# A nanobody against a CENP-V/GFA domain, mutation by mutation

A phenylalanine projects from a helix near the C-terminus of the target, a CENP-V/GFA domain-containing protein from Rhodobacterales, and several side chains of the starting nanobody gather around it. Every structure and every effect on binding described here is a computed prediction, not a measurement.

Target sequence: MQGQCLCGDVKVSFEPVEDKLGACHCAMCRRWTGSAFLEIDAKPGTLEYDGPVKVYASSEWAERAWCDSCGTTLWYHLTLPGHDYYSMSAGLVDDAGGLELKTEIYIDVKPGGYAFAGNHERKTKAEVEAGFAAFVEGAQI

Starting nanobody: QLQLVESGGGLVQAGGSMRLSCAASRNLENFIIGWHRQAPGKQRELVAKILSSLSNSADSVKGRFTISRDNTKNTVYLQMNSLKVEDTAVYYCAALYLSSYDVYWGQGTQVTVSS

Co-folded model of the target and the binder:
Amino acid sequence: MQGQCLCGDVKVSFEPVEDKLGACHCAMCRRWTGSAFLEIDAKPGTLEYDGPVKVYASSEWAERAWCDSCGTTLWYHLTLPGHDYYSMSAGLVDDAGGLELKTEIYIDVKPGGYAFAGNHERKTKAEVEAGFAAFVEGAQI
Amino acid sequence: QLQLVESGGGLVQAGGSMRLSCAASRNLENFIIGWHRQAPGKQRELVAKILSSLSNSADSVKGRFTISRDNTKNTVYLQMNSLKVEDTAVYYCAALYLSSYDVYWGQGTQVTVSS
Repeated sequence: MQGQCLCGDVKVSFEPVEDKLGACHCAMCRRWTGSAFLEIDAKPGTLEYDGPVKVYASSEWAERAWCDSCGTTLWYHLTLPGHDYYSMSAGLVDDAGGLELKTEIYIDVKPGGYAFAGNHERKTKAEVEAGFAAFVEGAQI
Repeated sequence: QLQLVESGGGLVQAGGSMRLSCAASRNLENFIIGWHRQAPGKQRELVAKILSSLSNSADSVKGRFTISRDNTKNTVYLQMNSLKVEDTAVYYCAALYLSSYDVYWGQGTQVTVSS
């Protein structure tokens, strides 16, 4: 997949893990993007980019990036050691017209005034965090 | 869809060793994989996980249990050494798919450590 920011200064290329869209409704994604974060997951090791990228460590586990020139949302990056997981903003991609929305996460904290159509999986904050915590933190004991 | 099948469980004497296998129905490229166990009357607990090239074991089994993977066979292993009676449990392979946060579980394999 090929894509760019609004001003064209940032250019990206990546292979998707699957030909699917995801949506995150969490408060960080809504504050960061202004709405749901619609994303395509990049296959590990396949993201290549050029241009002015600004990065913010948004949590212990995550970085969020945007174009430093125009502010276009670029990606979420999971920063676990030895990990190369990027969720790319679907809005960057030149042609996303064949992609179906397959998963919504943090559905219970989505603003009530809108909804995405479709019969796909919807996960609550509790479901996402329980799964993630079981694998990220659980081996400490 | 992902299917996980555990094998290699059984009866072993205390101080012995055993290797569990978890065969996956597809490539595990974008997954966190873990071994969990559930002893009788206890909650299920993570004992080891592997994420890409990095592995970690729980403190209760640290130095005794090692998780590893073979990407050419879509298989994850749990090597268990210096087994103790308290290691007796059903052992489950689990996977977290990072694209969707779906969690997949195997059916479990019984490990019984006799004194």

That phenylalanine is target Phe135. Numbering runs sequentially along each chain, with no antibody scheme, and residues belong to the binder unless marked as the target's. Each candidate is made from the template, meaning the best design so far, and compared with it.

## The helix face and the surrounding loops

The first candidate puts isoleucine in place of Gly34, a CDR1 residue that only grazes target Phe135. Should the binder carry this mutation, its affinity is predicted to fall, so the template stays. The model finds no reliable placement for the variant. Glycine has no side chain, and a branched one here may take up room that the target helix needs.

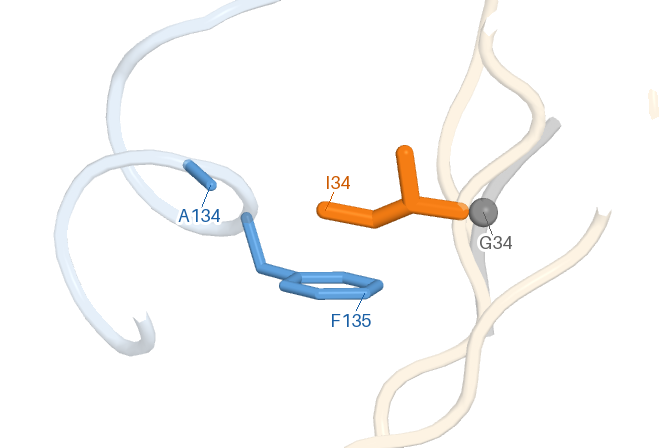
Isoleucine in place of Gly34, overlaid on the template's pose near target Ala134 and Phe135, with the old residue gray, the new one orange and the target's residues blue. In every panel, a dashed line is a polar contact in that particular model; the description keeps to bonds found in a majority of the models.

Leu96 in CDR3 rests against target Gly131, Phe132 and Phe135, and the next variant has arginine in its place. Toward the target, it is the weaker binder in the prediction, and it is set aside. No dependable pose emerges. The likely cost is forcing a charged group onto an aromatic patch that suits a nonpolar side chain.

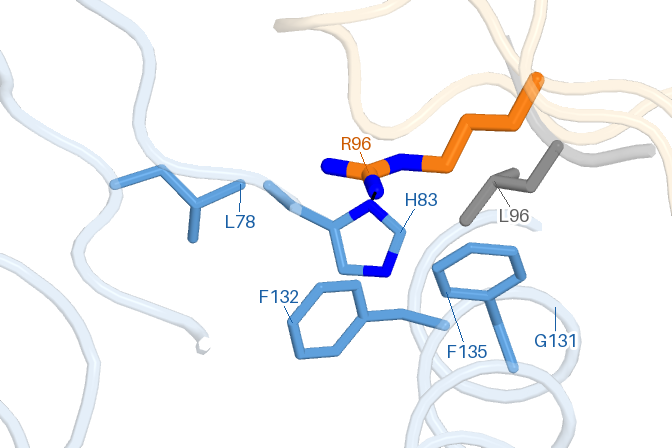
Arginine in place of Leu96, with target Leu78, His83, Gly131, Phe132 and Phe135.

Three mutations come together: alanine in place of Glu29, valine in place of Ile32 and tyrosine in place of Ser52. The first two, in CDR1, lie against target Lys43 and Phe135 respectively, while the CDR2 serine skims target Gly82. With these changes, predicted affinity stays where it was, and so does the template. The pose shifts, and Tyr52 meets target Val17, Lys43 and Pro44 while Val32 keeps target Phe135. Ala29 has no stable partner and Ser100 leaves target Thr103, so gains and losses may cancel.

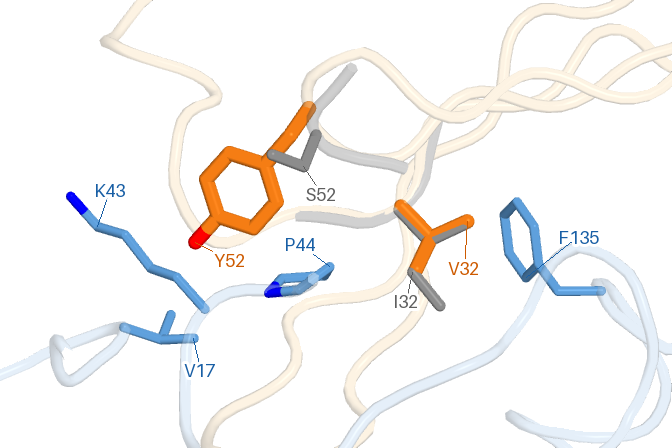
Tyrosine in place of Ser52 and valine in place of Ile32, with the old binder overlaid on the new pose beside target Val17, Lys43, Pro44 and Phe135.

Another candidate has arginine in place of Gly34, at the edge of target Phe135. In a word, the prediction is worse, and glycine stays. The binding geometry is again uncertain. Since both a nonpolar and a charged replacement do poorly, size is the more plausible problem.

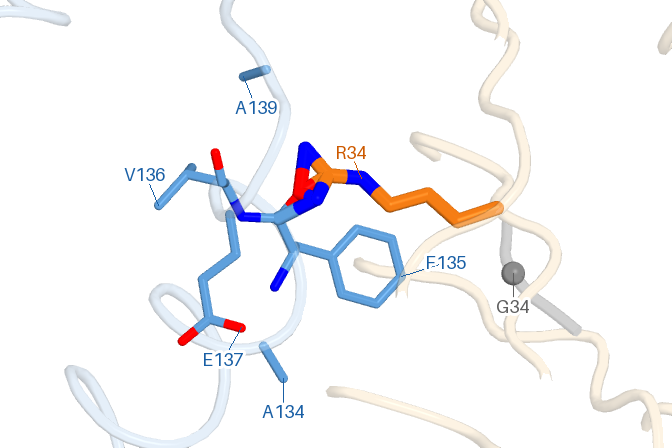
Arginine in place of Gly34, with target Ala134, Phe135, Val136 and Glu137.

Next come isoleucine in place of Ser57, tryptophan in place of Leu98 and tyrosine in place of Asp102. Ser57 in CDR2 has no lasting contact. In CDR3, Leu98 leans on target Leu78 and Tyr85, and Asp102 forms a salt bridge with target Lys123 near the like-charged target Glu121. This variant probably binds less strongly, by the model's estimate, and is dropped. It has no trustworthy pose, so crowding by the new rings and loss of the salt bridge both remain possible causes.

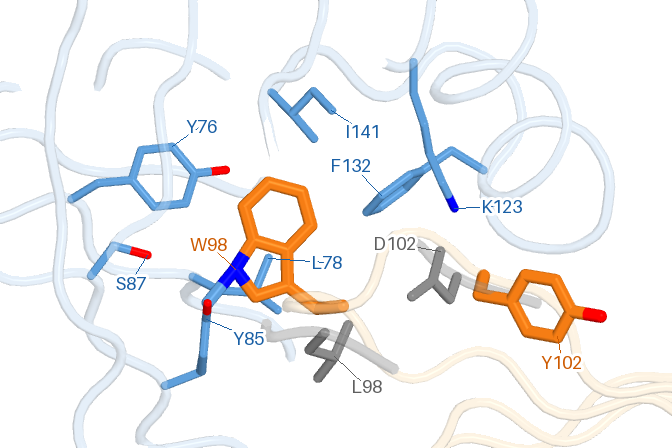
Tryptophan in place of Leu98 and tyrosine in place of Asp102, with target Leu78, Tyr85, Lys123 and Phe132.

The following candidate has tyrosine in place of both Asn30 and Leu54, and aspartate in place of Ala95. Asn30 in CDR1 touches target Val17 and Tyr85, Leu54 in CDR2 covers target Pro81 and Gly82, and Ala95 in CDR3 just reaches target Phe135. Should the binder carry all three, its computed affinity will fall, so none is kept. The model cannot settle on a complex. A charge beside the nonpolar helix contact is one suspect, though the tyrosines could also contribute.

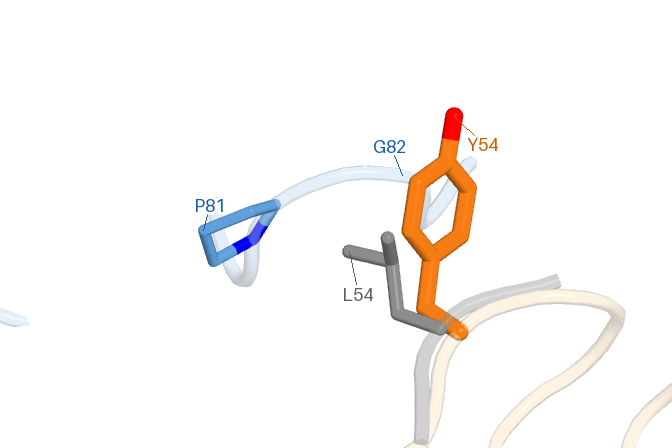
Tyrosine in place of Leu54, overlaid on the template's pose near target Pro81 and Gly82.

## The CDR2 contact and the polar strands

Leu51 in CDR2 sits against target Leu80, and a variant is built with tyrosine in its place. It is predicted to be the stronger binder and becomes the template. Tyr51 lies against target Pro44 and His83. The larger, flat ring probably spans these two target loops better than leucine does, and both proline and histidine make good partners for an aromatic face.

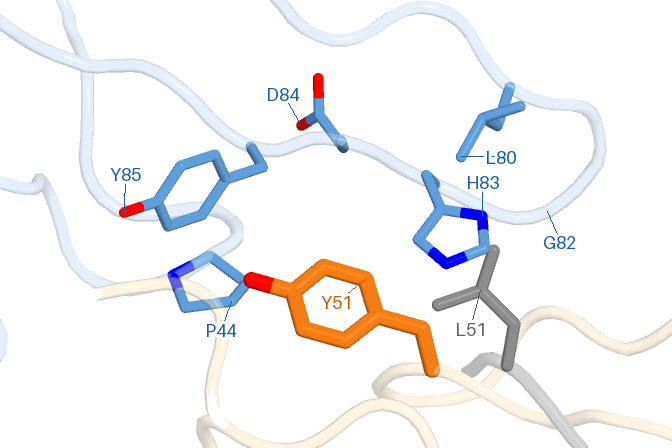
Tyrosine in place of Leu51, with target Pro44, Leu80, His83 and Tyr85.

CDR3 now takes isoleucine in place of Leu98, arginine in place of Ser99 and serine in place of Asp102. The old leucine contacts target Leu78 and Tyr85, the serine hydrogen-bonds to target Asp41, and the aspartate pairs with target Lys123. With this trio, modelled affinity holds level, and the template is unchanged.

Arg99 forms salt bridges with target Glu18, Glu39 and Asp41, and Ser102 hydrogen-bonds to target Glu121 and Lys123. However, Ile98 makes only glancing contact, and His36 and Lys49 lose hydrogen bonds to the target helix backbone. These losses may offset the new charge pairs, which often bring little net gain when exposed to water.

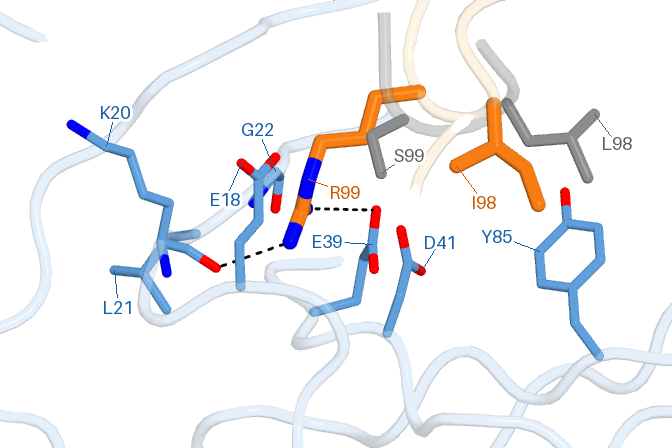
Arginine in place of Ser99 and isoleucine in place of Leu98, with target Glu18, Glu39, Asp41 and Tyr85.

The next set is tyrosine in place of Asn30, histidine in place of Leu96 and threonine in place of Ser99. In the template, Asn30 touches target Val17, Leu96 meets target Gly131 and Phe135, and Ser99 bonds to target Asp41. Summed up briefly, the prediction is far worse, and the set is discarded. No credible pose results. A polar residue at position 96 would fit the earlier trouble with arginine, but its effect is not isolated here.

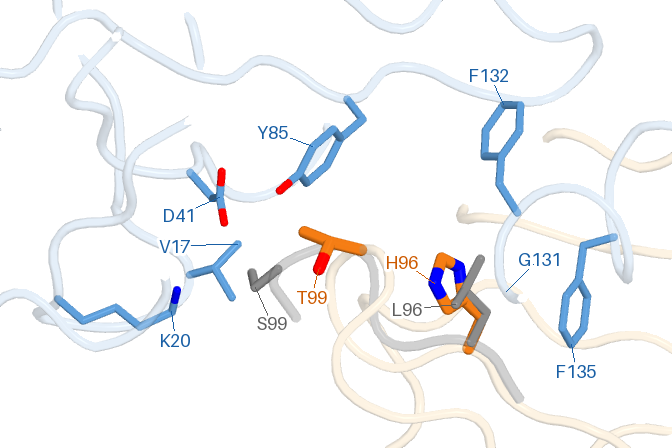
Threonine in place of Ser99 and histidine in place of Leu96, overlaid on the template's pose near target Asp41, Gly131, Phe132 and Phe135.

Methionine in place of Asn30 changes the side chain facing target Val17. The variant is expected to bind about as strongly and is not adopted. Met30 keeps that contact, while Leu98 gains target Phe132 and Ser99 gains a hydrogen bond to target Lys20. The contacts do not explain why these additions bring no benefit.

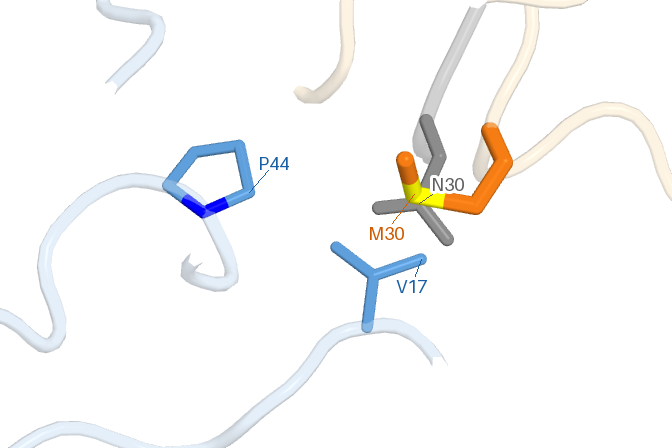
Methionine in place of Asn30, with target Val17 and Pro44.

Another candidate combines phenylalanine in place of Tyr51, leucine in place of Asn56 and glutamine in place of Ser99. Tyr51 rests on target Pro44 and His83, Asn56 in CDR2 has no regular partner, and Ser99 bonds to target Asp41. Should the binder carry these, its predicted affinity will hold steady, so the template stands. Phe51 keeps both partners and adds target Tyr85, and Leu56 brushes target Pro81. Gln99 lies against target Val17 and Asp41, with its backbone bonded to target Thr103. This suggests that the ring at position 51 matters more than the hydroxyl.

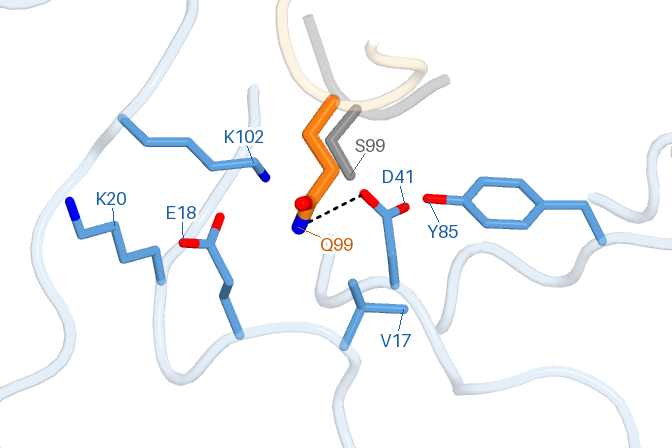
Glutamine in place of Ser99, with target Val17, Glu18, Lys20 and Asp41.

Leucine in place of Ile32, serine in place of Leu54 and asparagine in place of Ser100 alter all three CDRs. Ile32 contacts target His83 and Phe135, Leu54 contacts target Gly82, and Ser100 scarcely reaches target Thr103 and Lys123. Built from the template, this variant is the stronger binder in the model, and all three mutations carry forward.

Leu32 retains target Phe135 and Ser54 retains target Gly82. Asn100 hydrogen-bonds to target Glu121 and lies against target Lys123. Elsewhere, Asn30 bonds to target Asp41, Ser52 meets target Pro44, and framework His36 moves its hydrogen bond from the backbone of target Ala134 to that of target Phe135, which Lys49 releases. The longer reach of asparagine is a plausible contributor, but the credit belongs to the set.

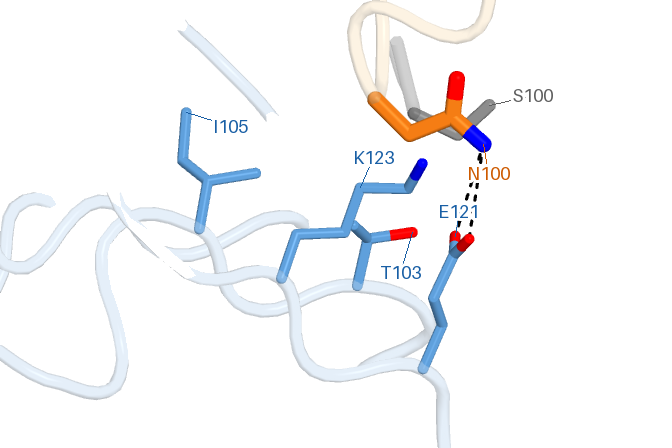
Asparagine in place of Ser100, with target Thr103, Ile105, Glu121 and Lys123.

## CDR3 and its neighbours at the helix

The next candidate has leucine in place of Tyr51, proline in place of Ala95 and glutamine in place of Asn100. Tyr51 by now contacts target Pro44, His83, Asp84 and Tyr85, Ala95 grazes target Phe135, and Asn100 bonds to target Glu121. With these mutations, computed affinity falls sharply, and the template is retained. The variant has no well-defined pose. Leucine undoes an earlier gain, and proline, which restricts the backbone, may also distort the base of CDR3.

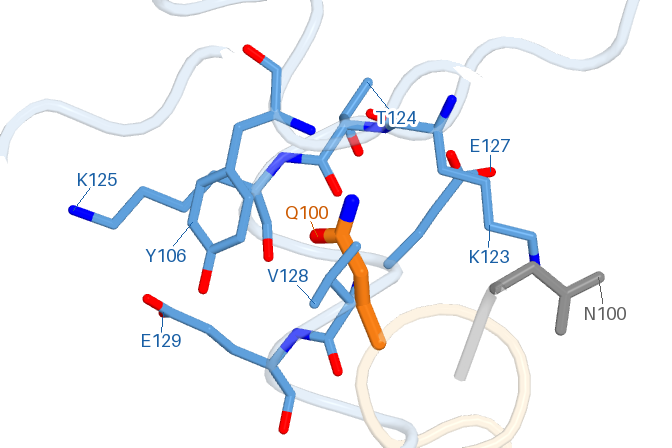
Glutamine in place of Asn100, overlaid on the template's pose near target Tyr106, Lys123 and Val128.

Methionine in place of Ile33 alters a CDR1 residue in only faint contact with target Phe135. If I had to sum up the prediction in a word, it would be better, and Met33 joins the template. Its contact is just as faint, so the interface offers no direct explanation. An adjustment in the nanobody's own packing is one possibility.

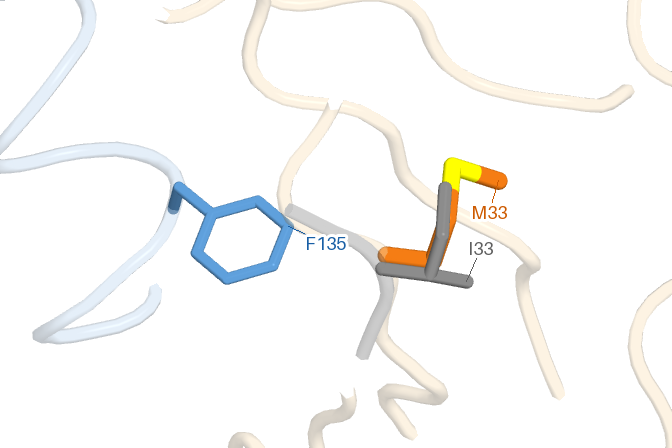
Methionine in place of Ile33, with target Phe135.

Lysine in place of Tyr97 changes a CDR3 residue that lies against target Glu18 and hydrogen-bonds to it. According to the model, this variant probably binds less strongly, and the template keeps tyrosine. Lys97 finds no consistent partner despite its complementary charge. Leu98 and Ser99 lose their hydrogen bonds to target Tyr85 and Asp41, although other contacts appear, including Lys49 with target His83. In this setting, lysine seems to give up the hold on target Glu18 without replacing it.

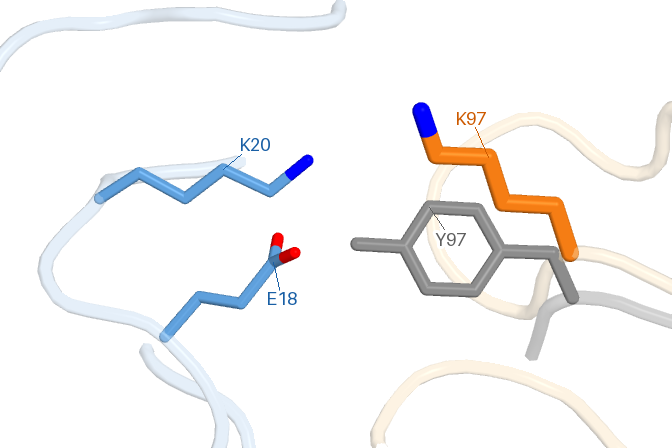
Lysine in place of Tyr97, with target Glu18 and Lys20.

Glutamate in place of both Tyr51 and Asp102 comes with asparagine in place of Leu96. Tyr51 covers the patch around target Pro44 and His83, Leu96 touches target Phe132 and Phe135, and Asp102 pairs with target Lys123. Should the binder carry this combination, its affinity is expected to fall steeply, so it goes no further. The model gives no convincing complex. Putting polar groups at two packing positions at once is the likely cause.

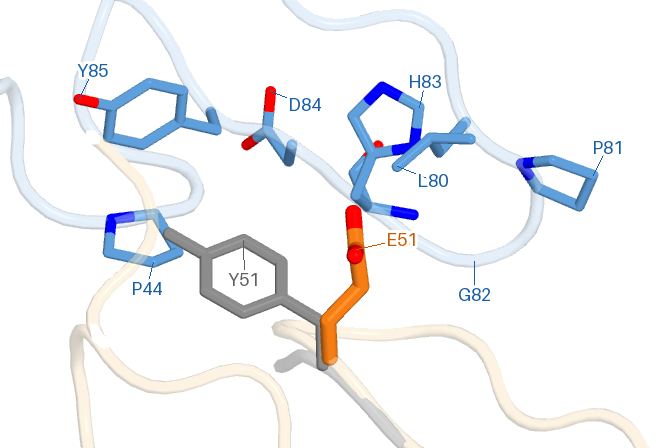
Glutamate in place of Tyr51, overlaid on the template's pose near target Pro44, His83, Asp84 and Tyr85.

Another variant has glycine in place of both Ser52 and Tyr101, with lysine in place of Tyr97. Ser52 touches target Pro44, Tyr97 holds target Glu18, and Tyr101 in CDR3 rests on target Val128 and Phe132. Toward the target, it is predicted to be the stronger binder, and it becomes the template.

Lys97 now forms a salt bridge with target Glu18, despite the nearby positive charge of target Lys20, while both glycines make only light contact. Lys49 bonds to target His83, Leu98 reaches target Leu78, and the Asn100 backbone bonds to target Lys123. The Leu98 and Ser99 hydrogen bonds are lost again, so their loss alone is unlikely to explain the single lysine's result. One or both glycines may let the loops settle where the lysine can reach its partner.

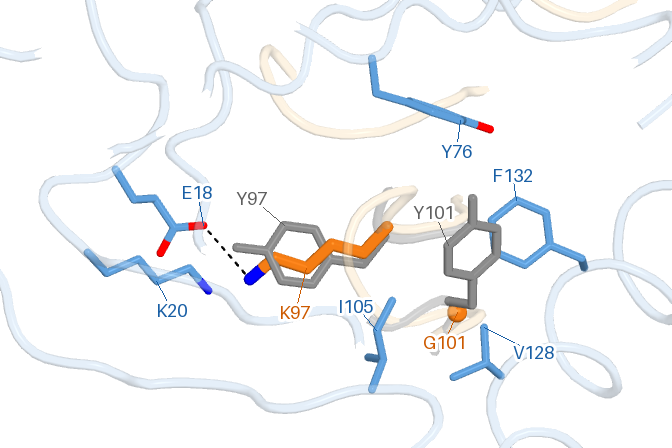
Glycine in place of Tyr101 and lysine in place of Tyr97, with target Glu18, Lys20, Val128 and Phe132.

Valine in place of Gly34 is combined with isoleucine in place of Ser99 and glutamate in place of Asp102. Gly34 skims target Phe135, Ser99 lightly touches target Asp41, Tyr85 and Ile105, and Asp102 still pairs with target Lys123. With these three, predicted affinity drops a long way, and the template stays. There is no reliable pose to inspect. Bulk at position 34 would fit both earlier replacements there, though the other mutations may add to the loss.

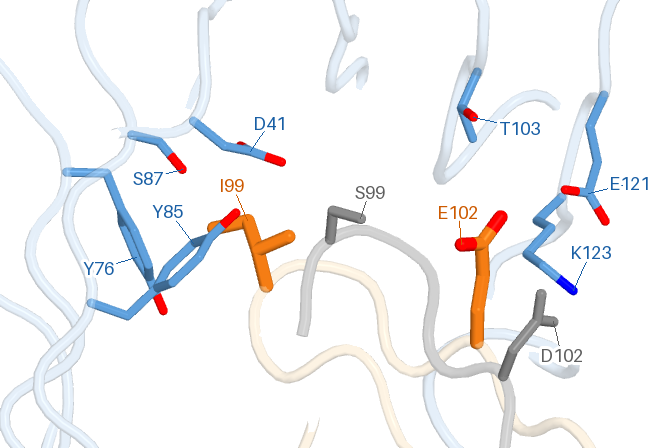
Isoleucine in place of Ser99 and glutamate in place of Asp102, with target Asp41, Tyr85, Glu121 and Lys123.

## The interface as a whole

The best design carries Leu32, Met33, Tyr51, Gly52, Ser54, Lys97, Asn100 and Gly101. It is predicted to bind far better than the starting nanobody, and its interface is modelled with confidence.

Final sequence: QLQLVESGGGLVQAGGSMRLSCAASRNLENFLMGWHRQAPGKQRELVAKIYGSSSNSADSVKGRFTISRDNTKNTVYLQMNSLKVEDTAVYYCAALKLSNGDVYWGQGTQVTVSS

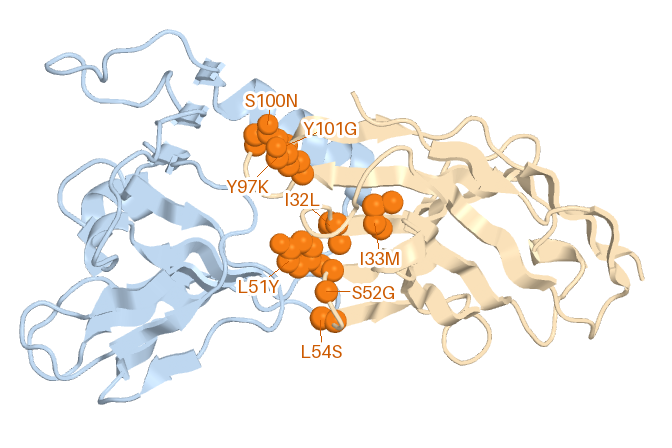
The whole final complex, with the target pale blue, the binder pale orange and the side chains that differ from the start as orange spheres.

The predictions favor a largely nonpolar cradle for target Phe135, made of Leu32, Leu46, Ala94 and Leu96, with His36 bonding to the helix backbone and glycine at position 34 apparently leaving room. Leu98 extends this surface to target Leu78, Tyr85 and Phe132. They also favor an aromatic ring at position 51 against target Pro44 and His83, and methionine at position 33 for reasons the contacts leave open.

Around that core, the preferred design uses polar side chains that reach a partner: Asn100 to target Glu121, Asp102 to target Lys123, and Lys97 to target Glu18. The asparagine is supported only as part of a set, and the lysine only alongside the glycines at positions 52 and 101.

The predictions argue most clearly against bulk at position 34 and a charge at position 96. Polar residues at 96, glutamate at 51, and aspartate or proline at 95 also look risky, though they appear only in combinations. Extra contacts or salt bridges are not enough on their own to raise predicted affinity for this target.